How can an antibody cover exposed hydrophobic side chains while also satisfying the carboxylates and backbone groups beside them, which are costly to pull out of water? That was the problem at this helix-and-loop site on a Methanobacterium dinitrogenase iron-molybdenum cofactor biosynthesis domain-containing protein. Nobody measured binding here, so every structure and outcome below is a computed prediction.

Target sequence: MGDDQIKNILFPTEDEMGLNSPICPHFGKTPYLTLLKVEDDIIMDLKVFETQGRHAGGHATAAEVVLINDGDVVICGNLGGKAVEILGNGGVQVFSGANGTVSQAFHQWKNEDLKPGSLEPCTEGHH

Starting Fv: VH: EVQLVESGGGLVQPGGSLRLSCAASGFTFSDYWMNWVRQAPGKGLEWVSYIRRSGSTSYYADSVKGRFTISRDNAKNSLYLQMNSLRAEDTAVYYCARDYLEPTSFVVMDHWGQGTLVTVSS VL: DIQLTQSPSSLSASVGDRVTITCQASQDVRGALNWYQQKPGKAPKLLIYDATNLQTGVPSRFSGSGSGTDFTFTISSLQPEDIATYYCQQTRLSSPFTFGGGTKVEIK

Structure prediction before any mutation:
């Protein structure tokens, strides 16, 4: 049985306030990632990951944190070409053009108001 | 106690196929990524493949891509490796290994099975 | 792919000696580097994760350091039970995982 019920949706966020956290406009520099576990469009769980200030010896990039946590979907405002490549190779669906809070971006995605992400580099030169 | 037990190894001719199994117990299998790692006799460790928790996404070393398929059945706590078009250089002990995942940091193979030997010889 | 070069490939030392093994990555792996011990006939055992962190239950004579491309594994005072082959491993998710070639440690 293929399970097309969506599972883990990640959002780059400015803080750790859950559904009320504003979307961080720059995925690669996001201070947090907020994960919604969703079954049949119902939010079943929420987790927040800090993507800066990790323990000594190393830490994952935002794209790598998405992969580590079995991300299925990323909903973001703007996303650089390197991150698009990493996520795409990992089978993660990317949607761009989101704004507002996590809650608002989630509803934009559910309503199909967001564009699928592009593999082409970002025009802002975030390399 | 975390246990990983591989099975299905044996002698097979070049061009043949073999399916390995890894039975997991003592932990919530569906919470972990799983790997296959192999070691040719007298040689070093070579990572073969990993599979994410749900089984939806898999990754392979270039040396096995297109010939090997990793899969899992979370209801049976089992990991599999289907090996097709086998070659002499696939002769190795095959280990399954569980990944400990620190959510913001790293991936590491914290528990390994005992291994199962695959010999590809005419 | 990210190649890991371990040095030396083998060494022989006396009980109580300080042993140092290096691992050099062909590309930046930040801190995504682990160290494993494999005794003859046994599966590998995790010693050091994320370059510097000692796994629970591993003796404090084992340590790791480094980041980026240059990593060091140290046994501060070699014991007879440390006879094994030691492997570094990188786990940077943008690439296939790879192991170093291994370092065989023996007591002379």
């Amino acid at each position: 049985m293929g399970d097309d019920q969506i599972k883990n949706i990640l959002f780059p966020t400015e803080d750790e306030m859950g559904l009320n956290s504003p979307i961080c406009p720059h995925f690669g520099k996001t201070p947090y990632l907020t994960l919604l576990k969703v079954e049949d469009d119902i939010i079943m769980d929420l987790k927040v990951f800090e993507t800066q200030g990790r323990h000594a010896g190393g830490h994952a990039t935002a794209a790598e944190v998405v992969l580590i946590n079995d991300g299925d979907v990323v909903i973001c405002g703007n996303l650089g070409g390197k991150a698009v490549e990493i996520l795409g190779n990992g089978g993660v669906q990317v949607f761009s053009g989101a704004n507002g809070t996590v809650s608002q971006a989630f509803h934009q995605w559910k309503n199909e108001d967001l564009k699928p992400g592009s593999l082409e580099p970002c025009t802002e030169g975030h390399h | 106690e975390v246990q990983l037990v591989e099975s299905g190894g044996g002698l097979v001719q070049p061009g043949g196929s073999l399916r390995l199994s890894c039975a997991a117990s003592g932990f919530t299998f569906s919470d972990y990524w799983m790997n296959w790692v192999r070691q040719a006799p007298g040689k070093g460790l070579e990572w073969v493949s990993y599979i994410r928790r749900s089984g939806s996404t898999s990754y392979y070393a270039d040396s096995v891509k297109g010939r090997f398929t990793i899969s899992r059945d979370n209801a049976k706590n089992s990991l599999y490796l289907q090996m097709n078009s086998l070659r002499a250089e696939d002769t190795a002990v095959y280990y399954c290994a569980r990944d400990y995942l620190e959510p913001t940091s790293f991936v590491v193979m914290d528990h390994w099975g005992q291994g199962t030997l695959v010999t590809v010889s005419s | 792919d990210i190649q890991l070069t371990q040095s030396p490939s083998s060494l022989s030392a006396s009980v109580g000696d300080r042993v140092t093994i290096t691992c050099q990555a062909s590309q930046d792996v930040r801190g995504a580097l682990n160290w494993y011990q494999q005794k003859p006939g046994k599966a590998p055992k995790l010693l050091i994760y994320d370059a510097t962190n000692l796994q629970t239950g591993v003796p404090s004579r084992f340590s790791g350091s480094g980041s980026g491309t240059d990593f060091t594994f140290t046994i501060s005072s070699l014991q007879p039970e440390d006879i094994a082959t030691y492997y570094c491993q990188q786990t940077r998710l943008s690439s296939p995982f790879t192991f170093g070639g291994g370092t065989k440690v023996e007591i002379k």

Antibody residues are labelled HC (heavy chain) or LC (light chain) and numbered sequentially along each chain.

The first variant, HC p.Arg52Phe with LC p.Arg30Val, ranked far lower than the starting baseline. HC Arg52, in CDR-H2, had formed a salt bridge with target Asp70 and hydrogen bonds to the backbone of Asp70, Gly71 and Gly90. LC Arg30, in CDR-L1, had paired with target Glu64 and bonded to the His59 backbone. Hydrophobic side chains cannot do either job, which probably explains why no reliable binding mode emerged.

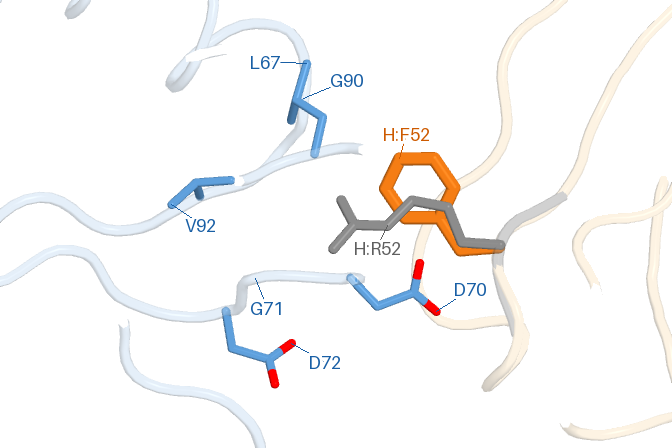
HC p.Arg52Phe overlaid on the baseline pose, with the old side chain gray, the new one orange and target residues, including Asp70, Gly71 and Gly90, blue. Dashes in these pictures mark polar contacts in a single prediction; the discussion ignores those that don't recur across predictions.

Combining HC p.Arg53Phe with HC p.Tyr59Asp in CDR-H2 was expected to reduce affinity sharply. HC Arg53 had made a salt bridge to target Asp70 and a hydrogen bond to the Ile68 backbone, while HC Tyr59 had no consistent partner. The variant could not be placed with confidence, plausibly because both mutations made a loop facing an aspartate more negative.

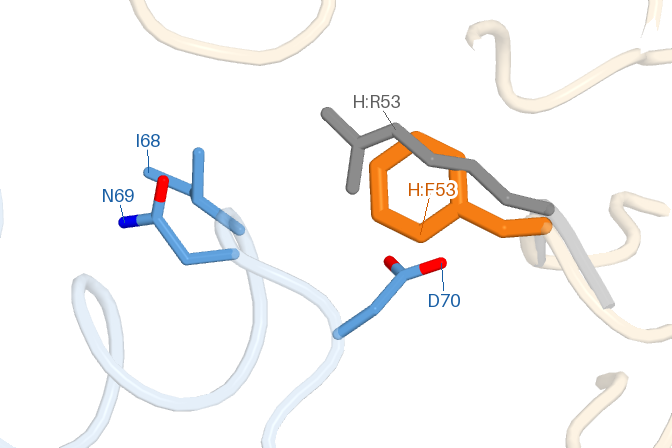
HC p.Arg53Phe overlaid on the baseline pose beside target Ile68, Asn69 and Asp70.

HC p.Arg52Ser plus HC p.Pro103Tyr ranked far below the baseline. Serine was too short and uncharged to reproduce the arginine's pairing with target Asp70. HC Pro103, in CDR-H3, had rested against target Phe49, with its backbone bonded to Asn69. The modelled complex was too uncertain to show whether tyrosine could fit there.

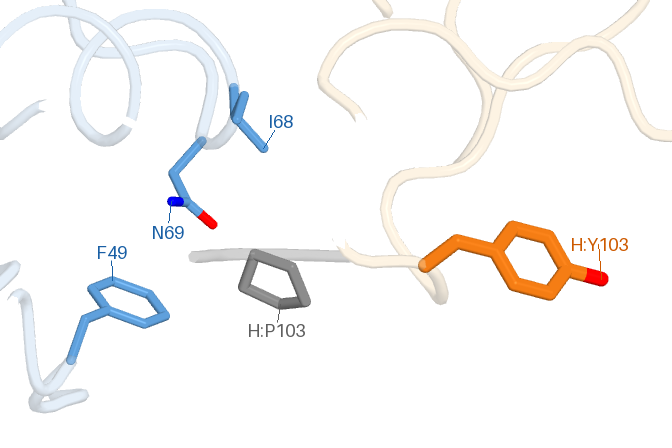
HC p.Pro103Tyr superposed on the baseline pose near target Phe49, Ile68 and Asn69.

HC p.Val107Ala plus LC p.Ser94His ranked higher and became the baseline. HC Val107 had only grazed target Ile68, and alanine made no steady contact. In CDR-L3, LC His94 packed against target Ile86 as serine had. Elsewhere, HC Phe106 settled onto target His59 and Ala60, and HC Arg52 gained a salt bridge to target Asp72 while losing its bond to Gly90. The benefit may have come from this wider adjustment, though neither mutation was tested alone.

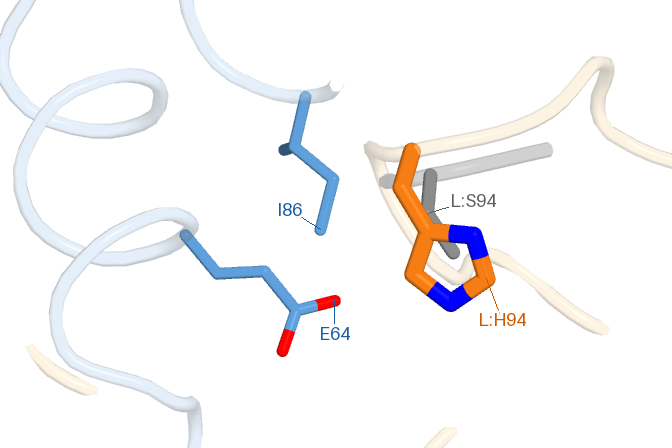
LC p.Ser94His with target Glu64 and Ile86.

With HC p.Thr57Ser and LC p.Ala32Pro, the design ranked much lower. HC Thr57 had only brushed target Gly90, and LC Ala32 had no stable contact, so the contacts did not explain the loss of a dependable pose. Proline might have distorted CDR-L1 by restricting its backbone.

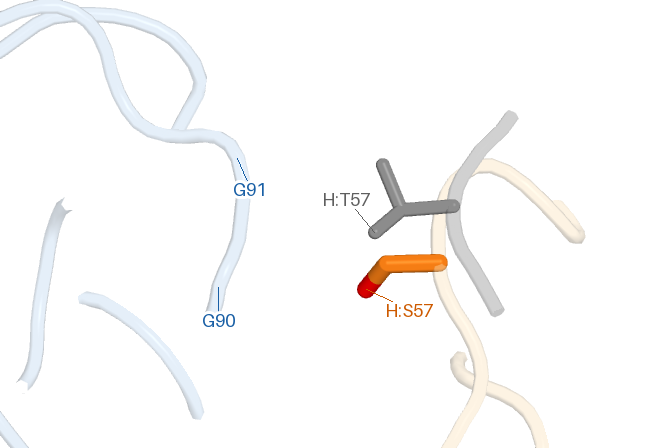
HC p.Thr57Ser beside target Gly90 and Gly91.

Pairing HC p.Arg52Trp with HC p.Leu101Val was expected to reduce affinity greatly. HC Arg52 had bridged target Asp70 and Asp72, and HC Leu101, in CDR-H3, had lain against target Ile68. Tryptophan offered bulk without charge, and valine had less reach than leucine. Either could have left the binding mode unresolved.

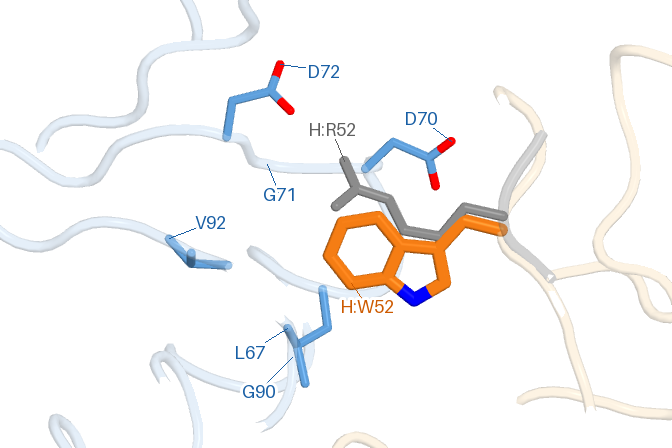
HC p.Arg52Trp overlaid on the baseline pose near target Leu67, Asp70 and Asp72.

A variant carrying HC p.Arg53Ala and HC p.Pro103Ser ranked far lower. Alanine removed the guanidinium group that had paired with target Asp70, while serine replaced the ring lying on target Phe49 and may have loosened CDR-H3. No trustworthy contacts could be assigned to either new residue.

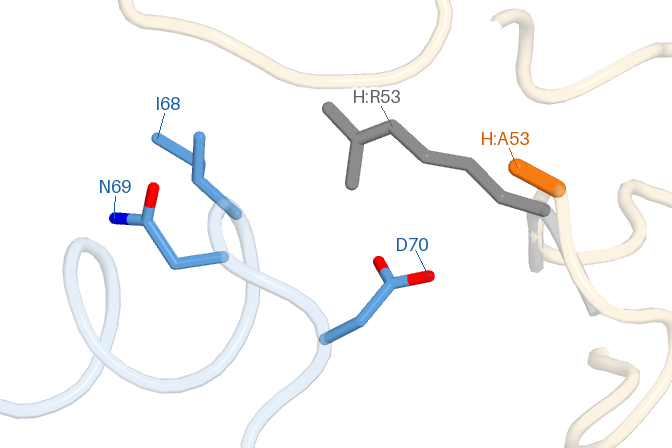
HC p.Arg53Ala superposed on the baseline pose with target Ile68, Asn69 and Asp70.

Together, HC p.Arg52Gly, HC p.Thr57Ile and HC p.Ser105Arg ranked far beneath the baseline. HC Thr57 had lightly touched target Gly90, as HC Ser105 had target Ala60 and Ile68, so the clearest loss was the salt bridging by HC Arg52. Adding an arginine in CDR-H3 preserved net charge but gave no convincing complex, hinting that the location of the charge mattered.

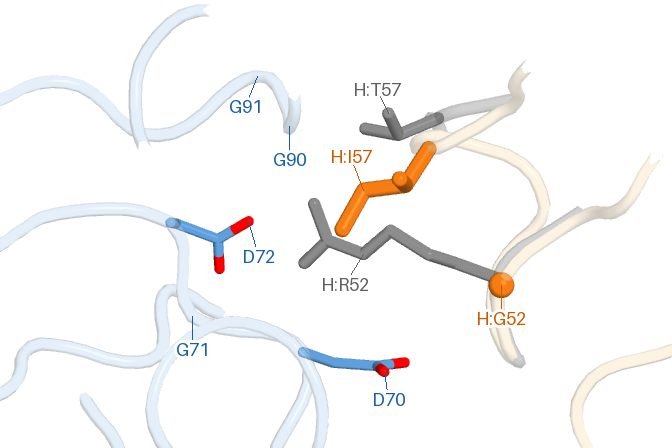
HC p.Arg52Gly and HC p.Thr57Ile overlaid on the baseline pose near target Asp70, Asp72 and Gly90.

HC p.Arg52His with LC p.Arg92His was expected to reduce affinity severely. The HC arginine had paired with target Asp70 and Asp72, and the LC arginine, in CDR-L3, with target Glu64. Histidine is shorter and mostly neutral at physiological pH, so it probably sustained neither pairing, and the prediction found no clear orientation.

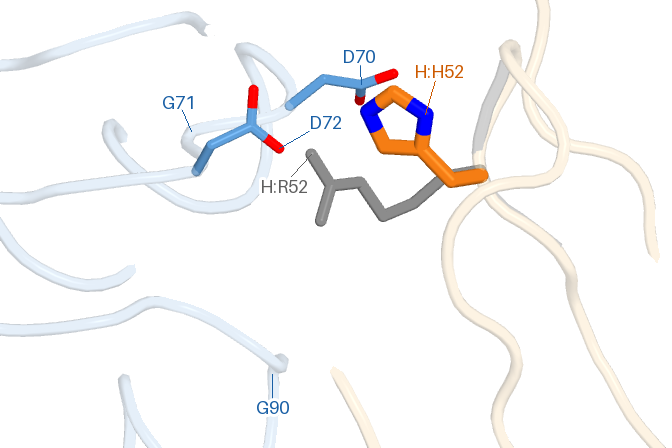
HC p.Arg52His superposed on the baseline pose beside target Asp70, Gly71 and Asp72.

The combination of HC p.Ser54Thr, HC p.Thr104Ser and LC p.Leu93Asp ranked much lower. HC Ser54 had skimmed target Asp70, and HC Thr104 had leaned on target Val65. LC Leu93 had covered Glu64, Leu67 and Ile68 on the target helix. Putting a carboxylate against hydrophobic residues and another acid seemed the likeliest problem, but there was no reliable structure to confirm it.

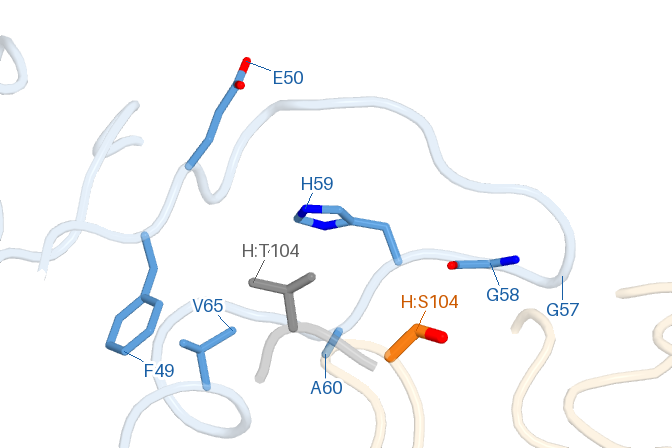
HC p.Thr104Ser overlaid on the baseline pose near target Phe49, Ala60 and Val65.

Introducing HC p.Arg53Pro and HC p.Thr57Asp was expected to reduce affinity steeply. HC Arg53 had engaged target Asp70 through both side chain and backbone, whereas proline has neither a charge nor an amide hydrogen. The aspartate replaced a faint contact with target Gly90 and may have been repelled by the nearby acidic loop. The variant's placement remained uncertain.

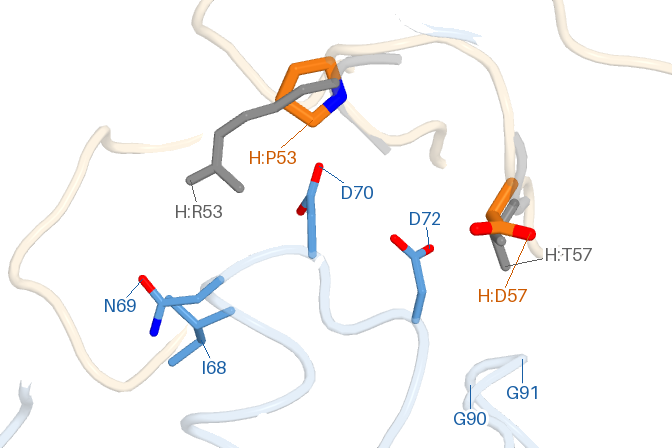
HC p.Arg53Pro and HC p.Thr57Asp superposed on the baseline pose near target Asp70, Asp72 and Gly90.

The combination of HC p.Ser58Ala, HC p.Glu102Asp and HC p.Ala107Thr ranked higher, and all were carried forward. HC positions 58 and 107 had no steady target contact before or after, and HC Asp102 grazed target Ile68 as glutamate had. HC Thr104 even lost its packing against target Val65. The contacts did not account for this gain.

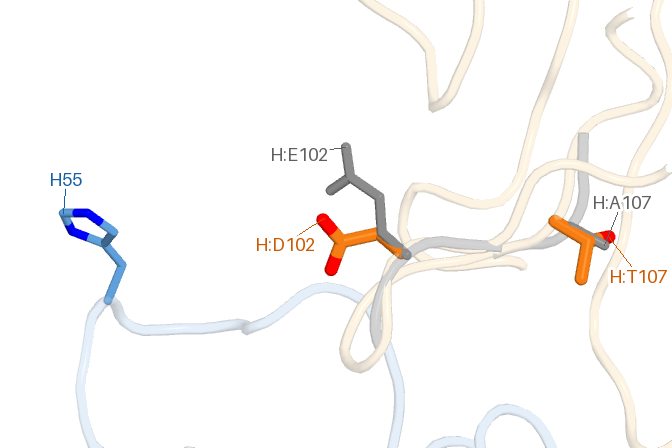
HC p.Glu102Asp and HC p.Ala107Thr with target His55.

Against that baseline, HC p.Trp33Tyr, HC p.Arg53Asn and LC p.Arg92Lys together ranked far lower. HC Trp33, in CDR-H1, had covered target Leu67 and Ile68 while hydrogen bonding to Asp70. HC Arg53 and LC Arg92 had paired with target Asp70 and Glu64, respectively. Tyrosine stayed aromatic and lysine positive, but both changed shape, and asparagine dropped a charge. With no credible pose, their effects could not be separated.

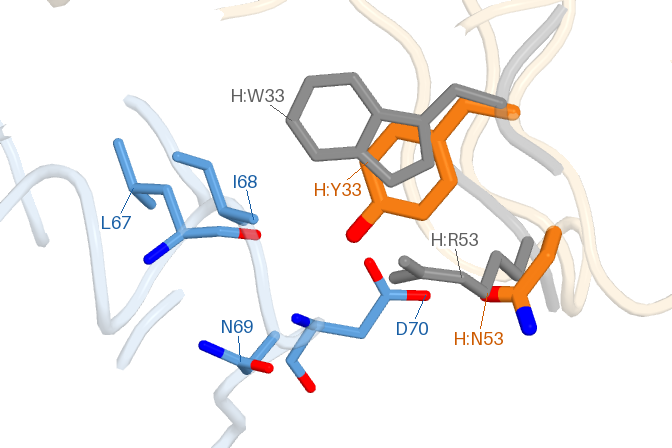
HC p.Trp33Tyr and HC p.Arg53Asn overlaid on the baseline pose beside target Leu67, Ile68 and Asp70.

HC p.Thr104Val with LC p.Phe97Tyr was expected to enhance affinity, and both were kept. HC Val104 retained threonine's packing against target Phe49 and gained a backbone-to-backbone hydrogen bond with Ala60. Exchanging a hydroxyl for a methyl may have suited the aromatic neighbour and helped seat the loop. LC position 97, in CDR-L3, had no steady contact either way, although an indirect contribution remained possible.

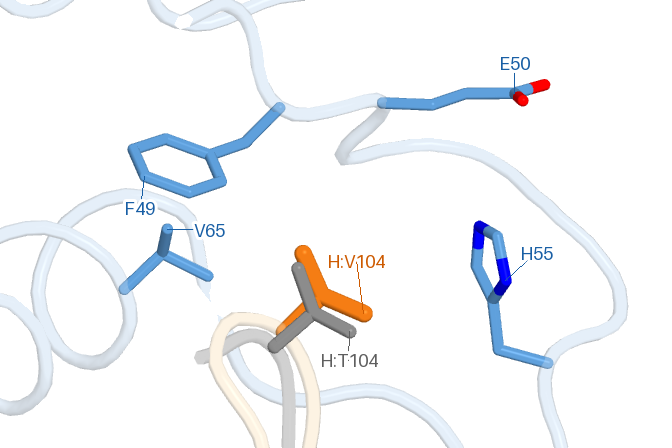
HC p.Thr104Val with target Phe49, Glu50, His55 and Val65.

That variant was the best overall and ranked far higher than the start. It carried HC p.Ser58Ala, p.Glu102Asp, p.Thr104Val and p.Val107Thr, plus LC p.Ser94His and p.Phe97Tyr. In its confidently predicted interface, HC Tyr59 also bonded to the target Gly90 backbone, and LC Arg30 held the target His59 backbone without its original salt bridge.

Final Fv: VH: EVQLVESGGGLVQPGGSLRLSCAASGFTFSDYWMNWVRQAPGKGLEWVSYIRRSGSTAYYADSVKGRFTISRDNAKNSLYLQMNSLRAEDTAVYYCARDYLDPVSFTVMDHWGQGTLVTVSS VL: DIQLTQSPSSLSASVGDRVTITCQASQDVRGALNWYQQKPGKAPKLLIYDATNLQTGVPSRFSGSGSGTDFTFTISSLQPEDIATYYCQQTRLHSPYTFGGGTKVEIK

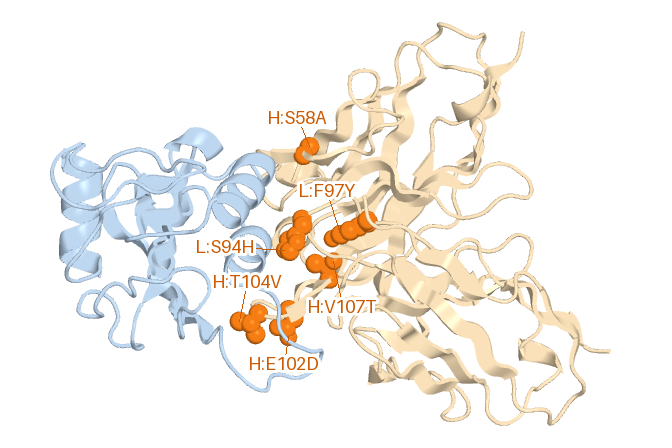
The final complex, with the target pale blue, the antibody pale orange and side chains that differ from the start as orange spheres.

Overall, the predictions favored arginines at HC 52 and 53 facing the target's Asp70 loop, and another at LC 92 facing target Glu64. They favored hydrophobic cover for target Leu67 and Ile68 from HC Trp33 and LC Leu93, and compact nonpolar residues, HC Pro103 and Val104, against target Phe49. HC Phe106 over target Gly58 to Ala60 and LC His94 against target Ile86 completed the surface.

The changes to avoid were replacing those arginines, adding acids to CDR-H2 or LC 93, and putting new prolines in the loops, although each was only tested alongside other mutations. The predicted gains came from modest changes in and around CDR-H3 and CDR-L3 that left the charged and hydrophobic anchors in place.